User: The target is a Rha family transcriptional regulator from Alteromonas.

Target sequence: MKTKKCSIELKNLHKLDDAMREFSRSARLDLEAPRIGTTANVLRNKLNPDQEFHKLSLLETVNLSANTGDMSLFHAALSMLGYDCHKVNDGPSAEQLISQVLHSASASGKVTALFDQANEDQHIDEDERNSLIKATEEAIQKLQSLRSSLFKKELA

Starting minibinder: MLSEEEYKKEVKKRKKELKKKAKEEGIEDLVGMADDASISYENPDLSDDEKEFVLDFYEKQLEEAAKKYPELKLFLEFVRYLKYELKKRR

Here is the predicted structure of the unmutated complex.
Amino acid sequence: MKTKKCSIELKNLHKLDDAMREFSRSARLDLEAPRIGTTANVLRNKLNPDQEFHKLSLLETVNLSANTGDMSLFHAALSMLGYDCHKVNDGPSAEQLISQVLHSASASGKVTALFDQANEDQHIDEDERNSLIKATEEAIQKLQSLRSSLFKKELA
Amino acid sequence: MLSEEEYKKEVKKRKKELKKKAKEEGIEDLVGMADDASISYENPDLSDDEKEFVLDFYEKQLEEAAKKYPELKLFLEFVRYLKYELKKRR
């Protein structure tokens, strides 16, 4: 076994099994199995983590995720590796990096401004908390879009 | 033509008759497809378009399989019956 510098310590060891069980309970397997070319019974066995001889392939997992819009299997698998995944913007690279940086800074500044207003009396009520959460999510989305543009290596 | 209940009885009988051969030939999934189709047809969580897609899938699988295994023709007939019944209510 080659474990020198590339080993990743697994975390949350139960998460994929739990996600497979939940996917099997919540998805419409009698529809989703034919969409990937198999039967509901075969797919149910592949989603049963206690089955040793039926395994869900990576391609089957991609197709199930695409067909259902449910990313829970991939989120669980990546969580075991200490990773997360986020939807990327797949639009053209026409938006310049400078504009993305400025939009990220503006979104982050909105979080600061809303926090300053909400914290004036040392108490953040529920409406203020919800506004801060929404603004924070927008800032994260802008930064993730910028990071995705940097990873593409196709800079306008 | 057979009624839905008559088809279900004949399919169940044919599955029992084929149990040994299905294991020997590795075609247990094919022998189960009539039931799979019936479950989908009866599933209220599927739209009629989704049911049509699923029944088309099983019809195609059984059409190909019946070329080699004529004893599967009953299952194909049942899936075609379910498709016909689905089209009548649309």

Advisor: Every structure described here, and every gain or loss in binding, is a computational estimate rather than a measurement.

User: Does mutating the binder's Asp36 to Asn reduce its affinity for the target?

Advisor: Yes, it reduces predicted affinity, so the starting design remains the reference. Asp36, in helix 2, only grazes the target's Thr39, whereas Asn hydrogen bonds to the target's Asn41. That added bond leaves the decline unexplained.

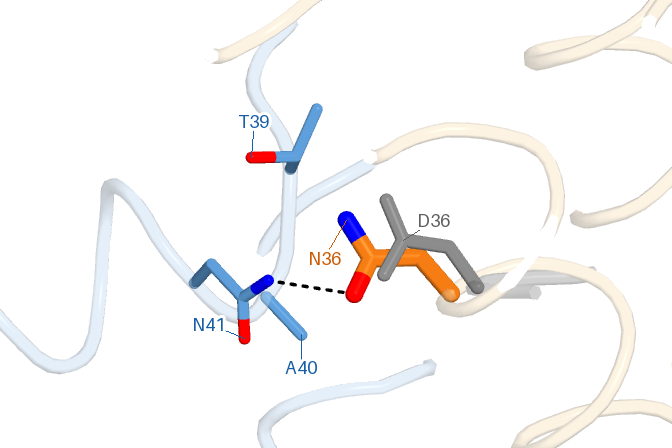
Binder Asp36 to Asn, with the old side chain gray, the new one orange, and target Thr39, Ala40 and Asn41 blue. Here and below, any dashes link polar atoms that lie close in one sampled model; the text follows the consensus of the predictions, so the two can differ.

User: Would I regret ordering Asn43 to Arg with Phe57 to Val?

Advisor: Probably; predicted binding gets much worse. The binder's loop residue Asn43 hydrogen bonds to target Asp30, and its Phe57, in helix 3, rests on target Pro34, Gly37 and Thr38. The mutant cannot be placed reliably. Valine may be too small to cover that patch, but either mutation could be responsible.

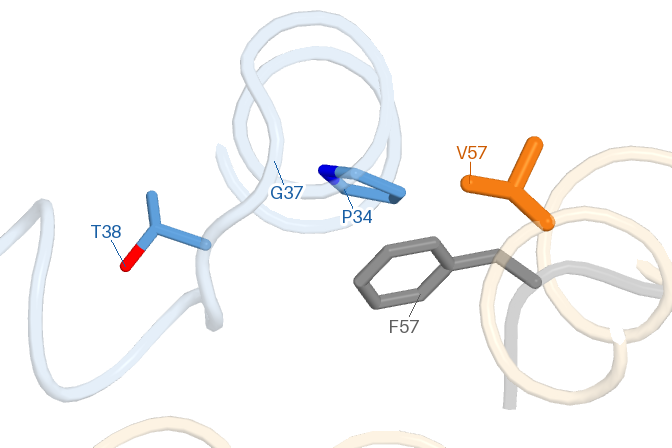
Binder Phe57 to Val beside target Pro34, Gly37 and Thr38.

User: Where does Leu46 to Phe with Phe57 to Leu stand relative to the reference?

Advisor: Far behind in predicted binding, with no dependable docking. The binder's loop residue Leu46 normally nestles against target Arg28, Asp30 and Leu31. A ring could crowd that spot, while leucine at 57 gives up an aromatic face against target Pro34. The effects cannot be separated.

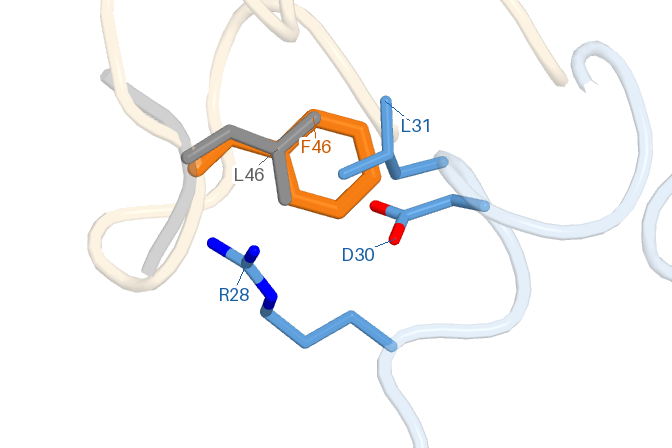
Binder Leu46 to Phe, overlaid on the earlier pose, with target Arg28, Asp30 and Leu31.

User: Is binding gained or reduced with Tyr58 to Glu?

Advisor: Sharply reduced, the prediction says. Tyr58, in the binder's helix 3, lies against target Thr39, and with glutamate no convincing complex emerges. A charged group that prefers water is probably a poor substitute for the ring's packing surface.

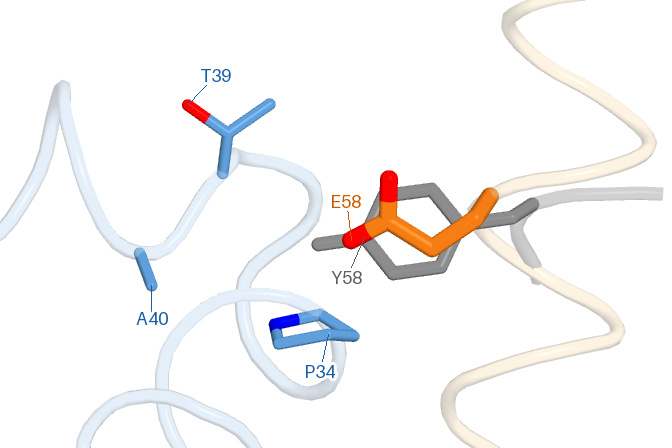
Binder Tyr58 to Glu near target Pro34, Thr39 and Ala40.

User: Give a verdict on Leu46 to Val: tighter, looser or the same?

Advisor: Much looser, as modelled, and the binder's placement becomes uncertain. Valine is still hydrophobic, but it is shorter and branches next to the backbone, so it may not reach target Arg28, Asp30 and Leu31 as leucine does.

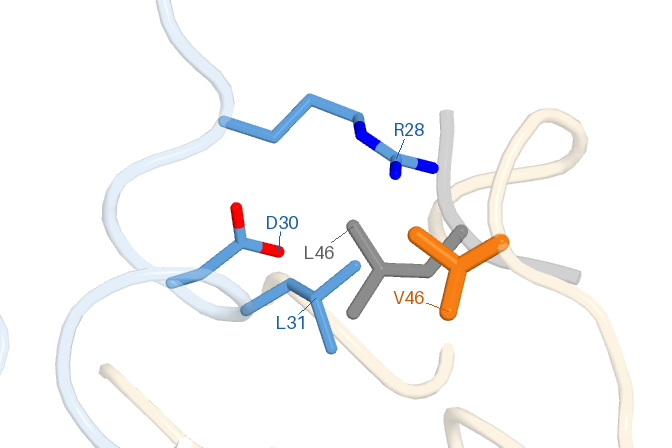
Binder Leu46 to Val with target Arg28, Asp30 and Leu31.

User: Is the Ser40 to Ala mutant a poorer binder than the reference?

Advisor: No, it is predicted to bind better, and it becomes the reference. Ser40, in the binder's helix 2, hardly meets target Asp30, whereas alanine packs against it. The binder's Tyr58 also gains contact with target Pro34. Alanine favors helices and has no hydroxyl to strip of water, either of which could help.

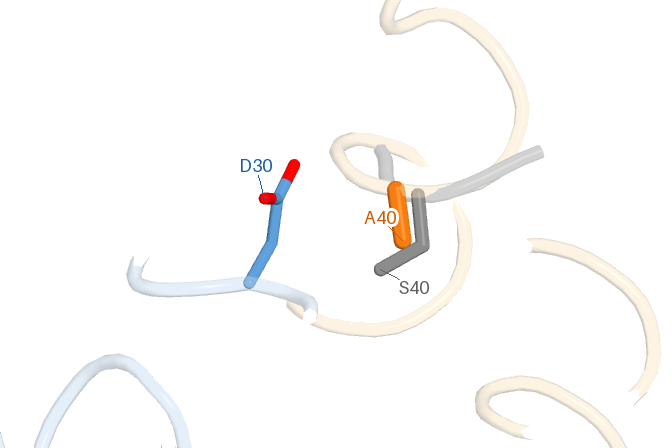
Binder Ser40 to Ala next to target Asp30.

User: Does Glu50 to Gln reduce affinity?

Advisor: Yes, computed affinity falls steeply. Glu50, in the binder's helix 3, forms a salt bridge with target Arg28 and leans on target Leu31. The mutant has no trustworthy bound arrangement. Glutamine is about the same size but neutral, which suggests that the charge matters.

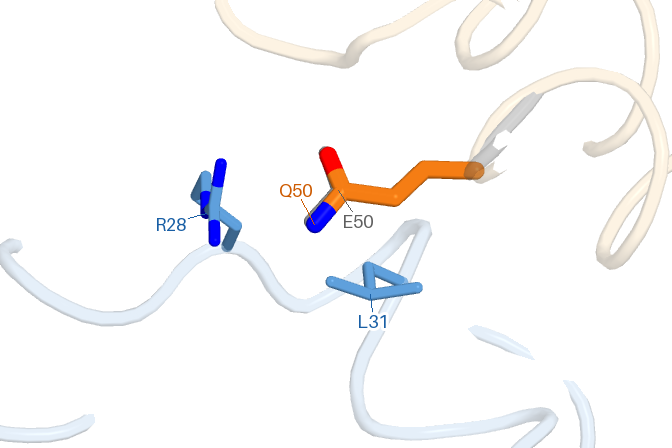
Binder Glu50 to Gln with target Arg28 and Leu31.

User: Is Lys16 to Glu with Phe57 to Trp something I'd regret ordering?

Advisor: No, predicted binding improves, and both mutations enter the reference. Tryptophan keeps phenylalanine's contacts with target Pro34, Gly37 and Thr38 and extends to Thr39, although the binder's Tyr58 loses touch with Pro34. Binder position 16, in helix 1, makes no lasting target contact with either side chain. The broader ring is thus the likelier cause, though it is not tested alone.

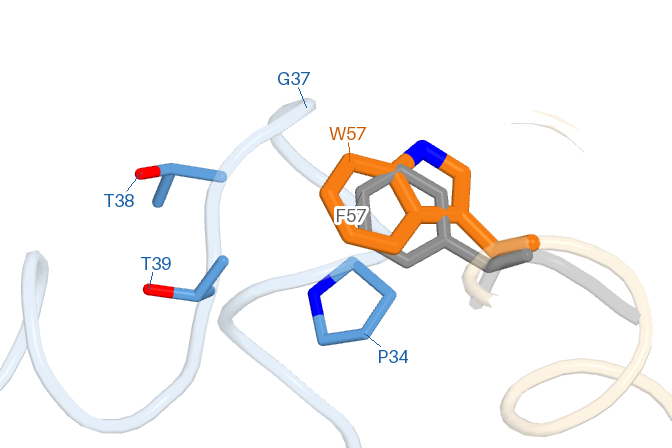
Binder Phe57 to Trp with target Pro34, Gly37, Thr38 and Thr39.

User: Where does Glu50 to Lys stand against this reference?

Advisor: Far behind, by prediction. Glutamate's salt bridge to target Arg28 is no longer possible, and the binder finds no clear seat. Lysine would presumably repel that arginine; together with the glutamine result, this points to a need for negative charge here.

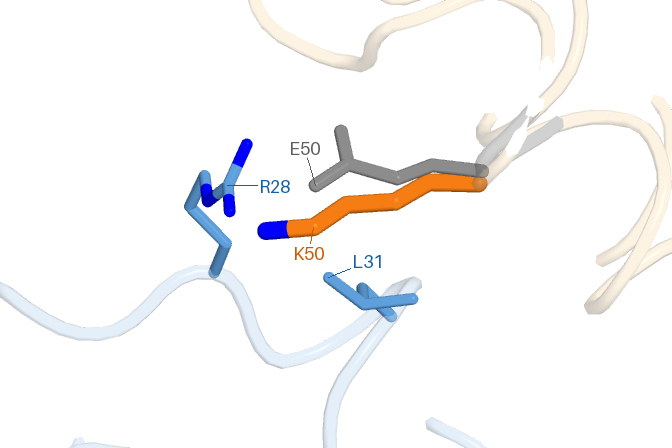
Binder Glu50 to Lys, overlaid on the earlier pose, with target Arg28 and Leu31.

User: Is binding gained or reduced with Leu46 to Ile plus Tyr58 to Phe?

Advisor: Greatly reduced in the prediction. In the reference, Leu46 touches target Arg28 and Leu31; isoleucine touches Asp30 and Leu31 instead. Tyr58 packs against target Thr39 and hydrogen bonds to the backbone of target Ala40, while phenylalanine merely brushes Thr39. The binder's Phe53 also loses target Leu31. Both mutations may contribute.

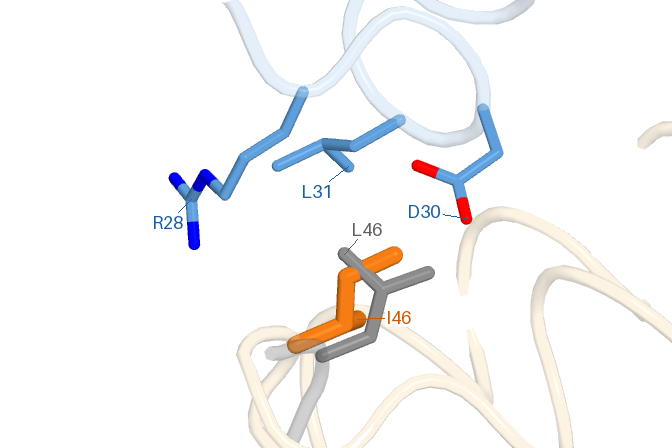
Binder Leu46 to Ile with target Arg28, Asp30 and Leu31.

User: What is the verdict on Ile27 to Asp with Leu46 to Pro: tighter, looser or the same?

Advisor: Much looser is the expectation, with no credible docking. The binder's Ile27, in helix 2, has no stable target contact, though a charge there might disturb the fold. Proline restricts the loop's backbone and probably cannot replace leucine against target Arg28 and Leu31.

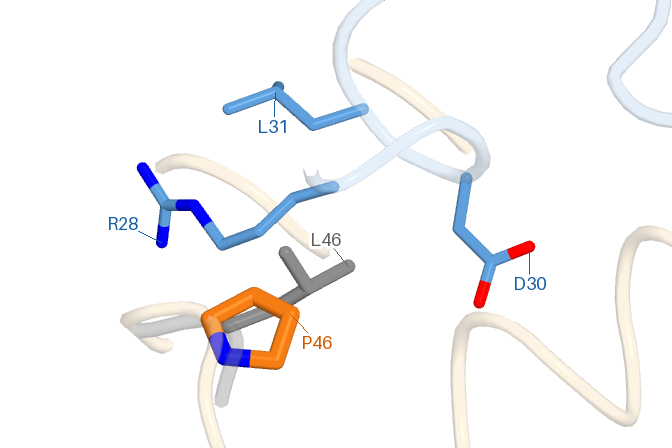
Binder Leu46 to Pro, overlaid on the earlier pose, with target Arg28, Asp30 and Leu31.

User: Is the Tyr58 to Leu mutant a poorer binder than the reference?

Advisor: Yes, it is modelled as poorer. Leucine keeps neither tyrosine's packing on target Thr39 nor its bond to the backbone of target Ala40. The binder's Ile39 gains contact with target Asp30, apparently too little to compensate.

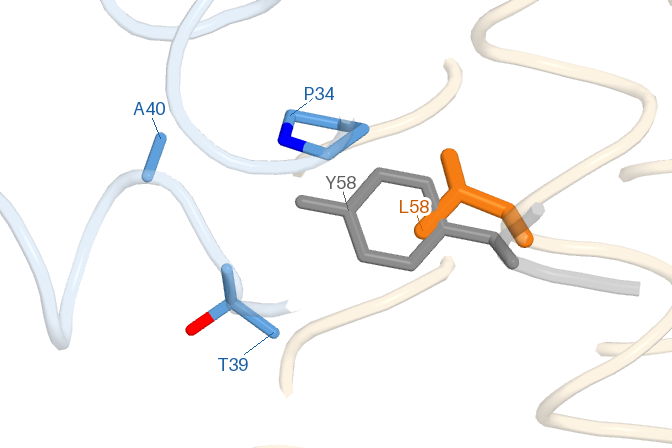
Binder Tyr58 to Leu near target Pro34, Thr39 and Ala40.

User: Does Asn43 to Tyr with Asp45 to Asn reduce affinity?

Advisor: Yes, predicted affinity drops a long way. Binder position 43 trades its hydrogen bond to target Asp30 for packing on Arg28, while position 45 keeps its backbone hydrogen bond to that arginine. Elsewhere, the binder's Ala40 leaves target Asp30, and its Tyr58 loses both target Thr39 and the bond to target Ala40. The bulky ring may shift the whole binder, though neither mutation is isolated.

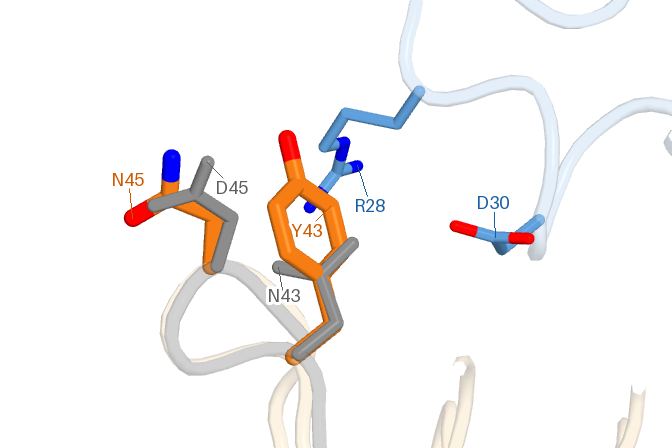
Binder Asn43 to Tyr and Asp45 to Asn with target Arg28 and Asp30.

User: Would I regret ordering Ile39 to Asn with Asp45 to Arg?

Advisor: No, computed binding improves, and this mutant becomes the reference. Arg45, in the binder's loop, retains the backbone hydrogen bond to target Arg28, now packs against that residue, and hydrogen bonds to the backbone of target Ser26. The binder's Tyr58 regains target Pro34, while its position 39 only skims target Asp30 before and after. Arginine's reach plausibly explains the gain, but Asn39 may share the credit.

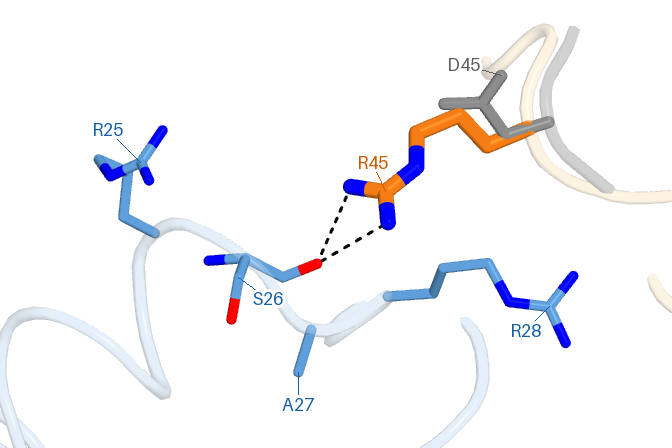
Binder Asp45 to Arg with target Arg25, Ser26, Ala27 and Arg28.

User: Where does the binder's Ala40 to Phe with Arg45 to Lys stand?

Advisor: Far behind the reference in predicted binding, with no well-defined complex. Phenylalanine may not fit where alanine meets target Asp30. Lysine keeps the charge but lacks arginine's flat, hydrogen-bonding tip, so it might give up the contacts with target Ser26 and Arg28. Either could account for the loss.

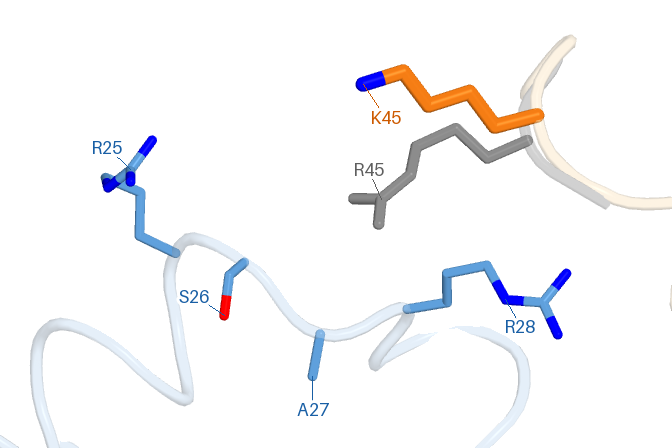
Binder Arg45 to Lys, overlaid on the earlier pose, with target Arg25, Ser26, Ala27 and Arg28.

User: Is binding gained or reduced with Tyr58 to Phe alone?

Advisor: Reduced, as computed. Without the hydroxyl, the bond to the backbone of target Ala40 disappears, and the ring that packed on target Pro34 and Thr39 only grazes Thr39. The binder's Asp29 also loses target Val42. As glutamate and leucine fall short too, this position seems to need both ring and hydroxyl.

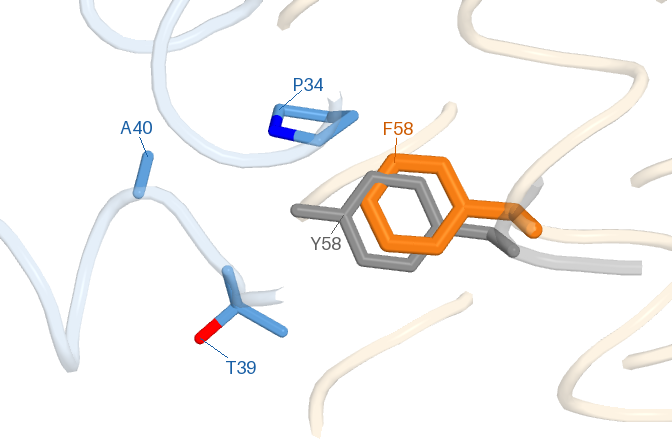
Binder Tyr58 to Phe near target Pro34, Thr39 and Ala40.

User: Does Asp36 to Asn with Phe53 to Ile make a poorer binder?

Advisor: Yes, a far poorer one by prediction. Asp36 lightly touches target Thr39, Ala40 and Asn41, whereas asparagine packs on Asn41 and hydrogen bonds to its side chain and backbone. But Phe53, in the binder's helix 3, covers target Leu31, Pro34 and Arg35, and isoleucine holds none of them. That loss probably matters, although Asp36 to Asn was also unfavorable alone in the starting design.

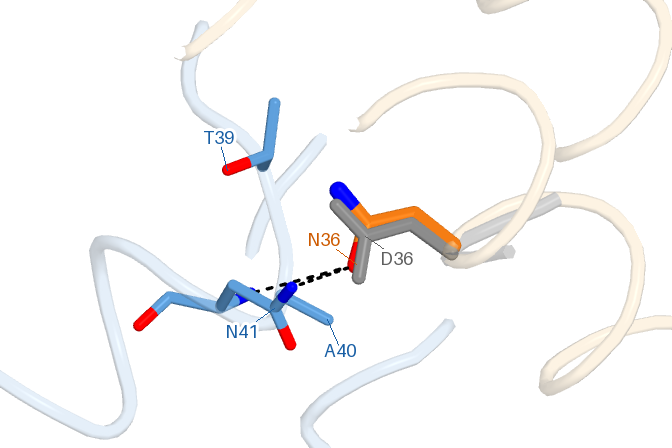
Binder Asp36 to Asn with target Thr39, Ala40 and Asn41.

User: Which design is best overall?

Advisor: The one carrying Lys16 to Glu, Ile39 to Asn, Ser40 to Ala, Asp45 to Arg and Phe57 to Trp. It is predicted to bind far better than the starting design, with a confidently modelled interface.

Its sequence: MLSEEEYKKEVKKRKEELKKKAKEEGIEDLVGMADDASNAYENPRLSDDEKEFVLDWYEKQLEEAAKKYPELKLFLEFVRYLKYELKKRR

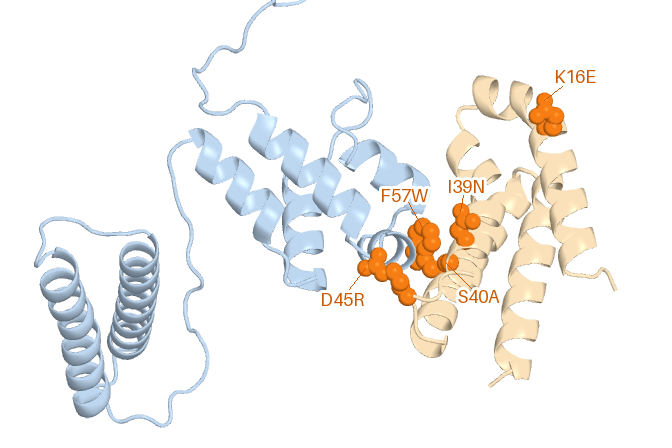
The final complex, with the target pale blue, the binder pale orange and side chains that differ from the start as orange spheres.

User: What does this target want from a binder?

Advisor: The predictions favor aromatic side chains along the binder's helix 3. Phe53, alongside Val54, covers target Leu31 and Pro34. Trp57 spreads over target Pro34 and the loop from Gly37 to Thr39, and Tyr58 adds a hydrogen bond to the backbone of target Ala40.

Around target Arg28 and Asp30, they favor a negative charge at binder position 50, leucine's shape at 46, a small alanine at 40 and, judging from paired mutations, a compact hydrogen-bonding asparagine at 43 and a long arginine at 45. The binder's Asp29 and Met33 touch target Val42 and Thr39 respectively, but go untested.

They argue against neutralizing or reversing the charge of Glu50, replacing Leu46 or Tyr58 and, less certainly, adding rings at 40 or 43 or removing them at 53 or 57. An extra hydrogen bond, as with Asn36, does not by itself ensure better predicted binding.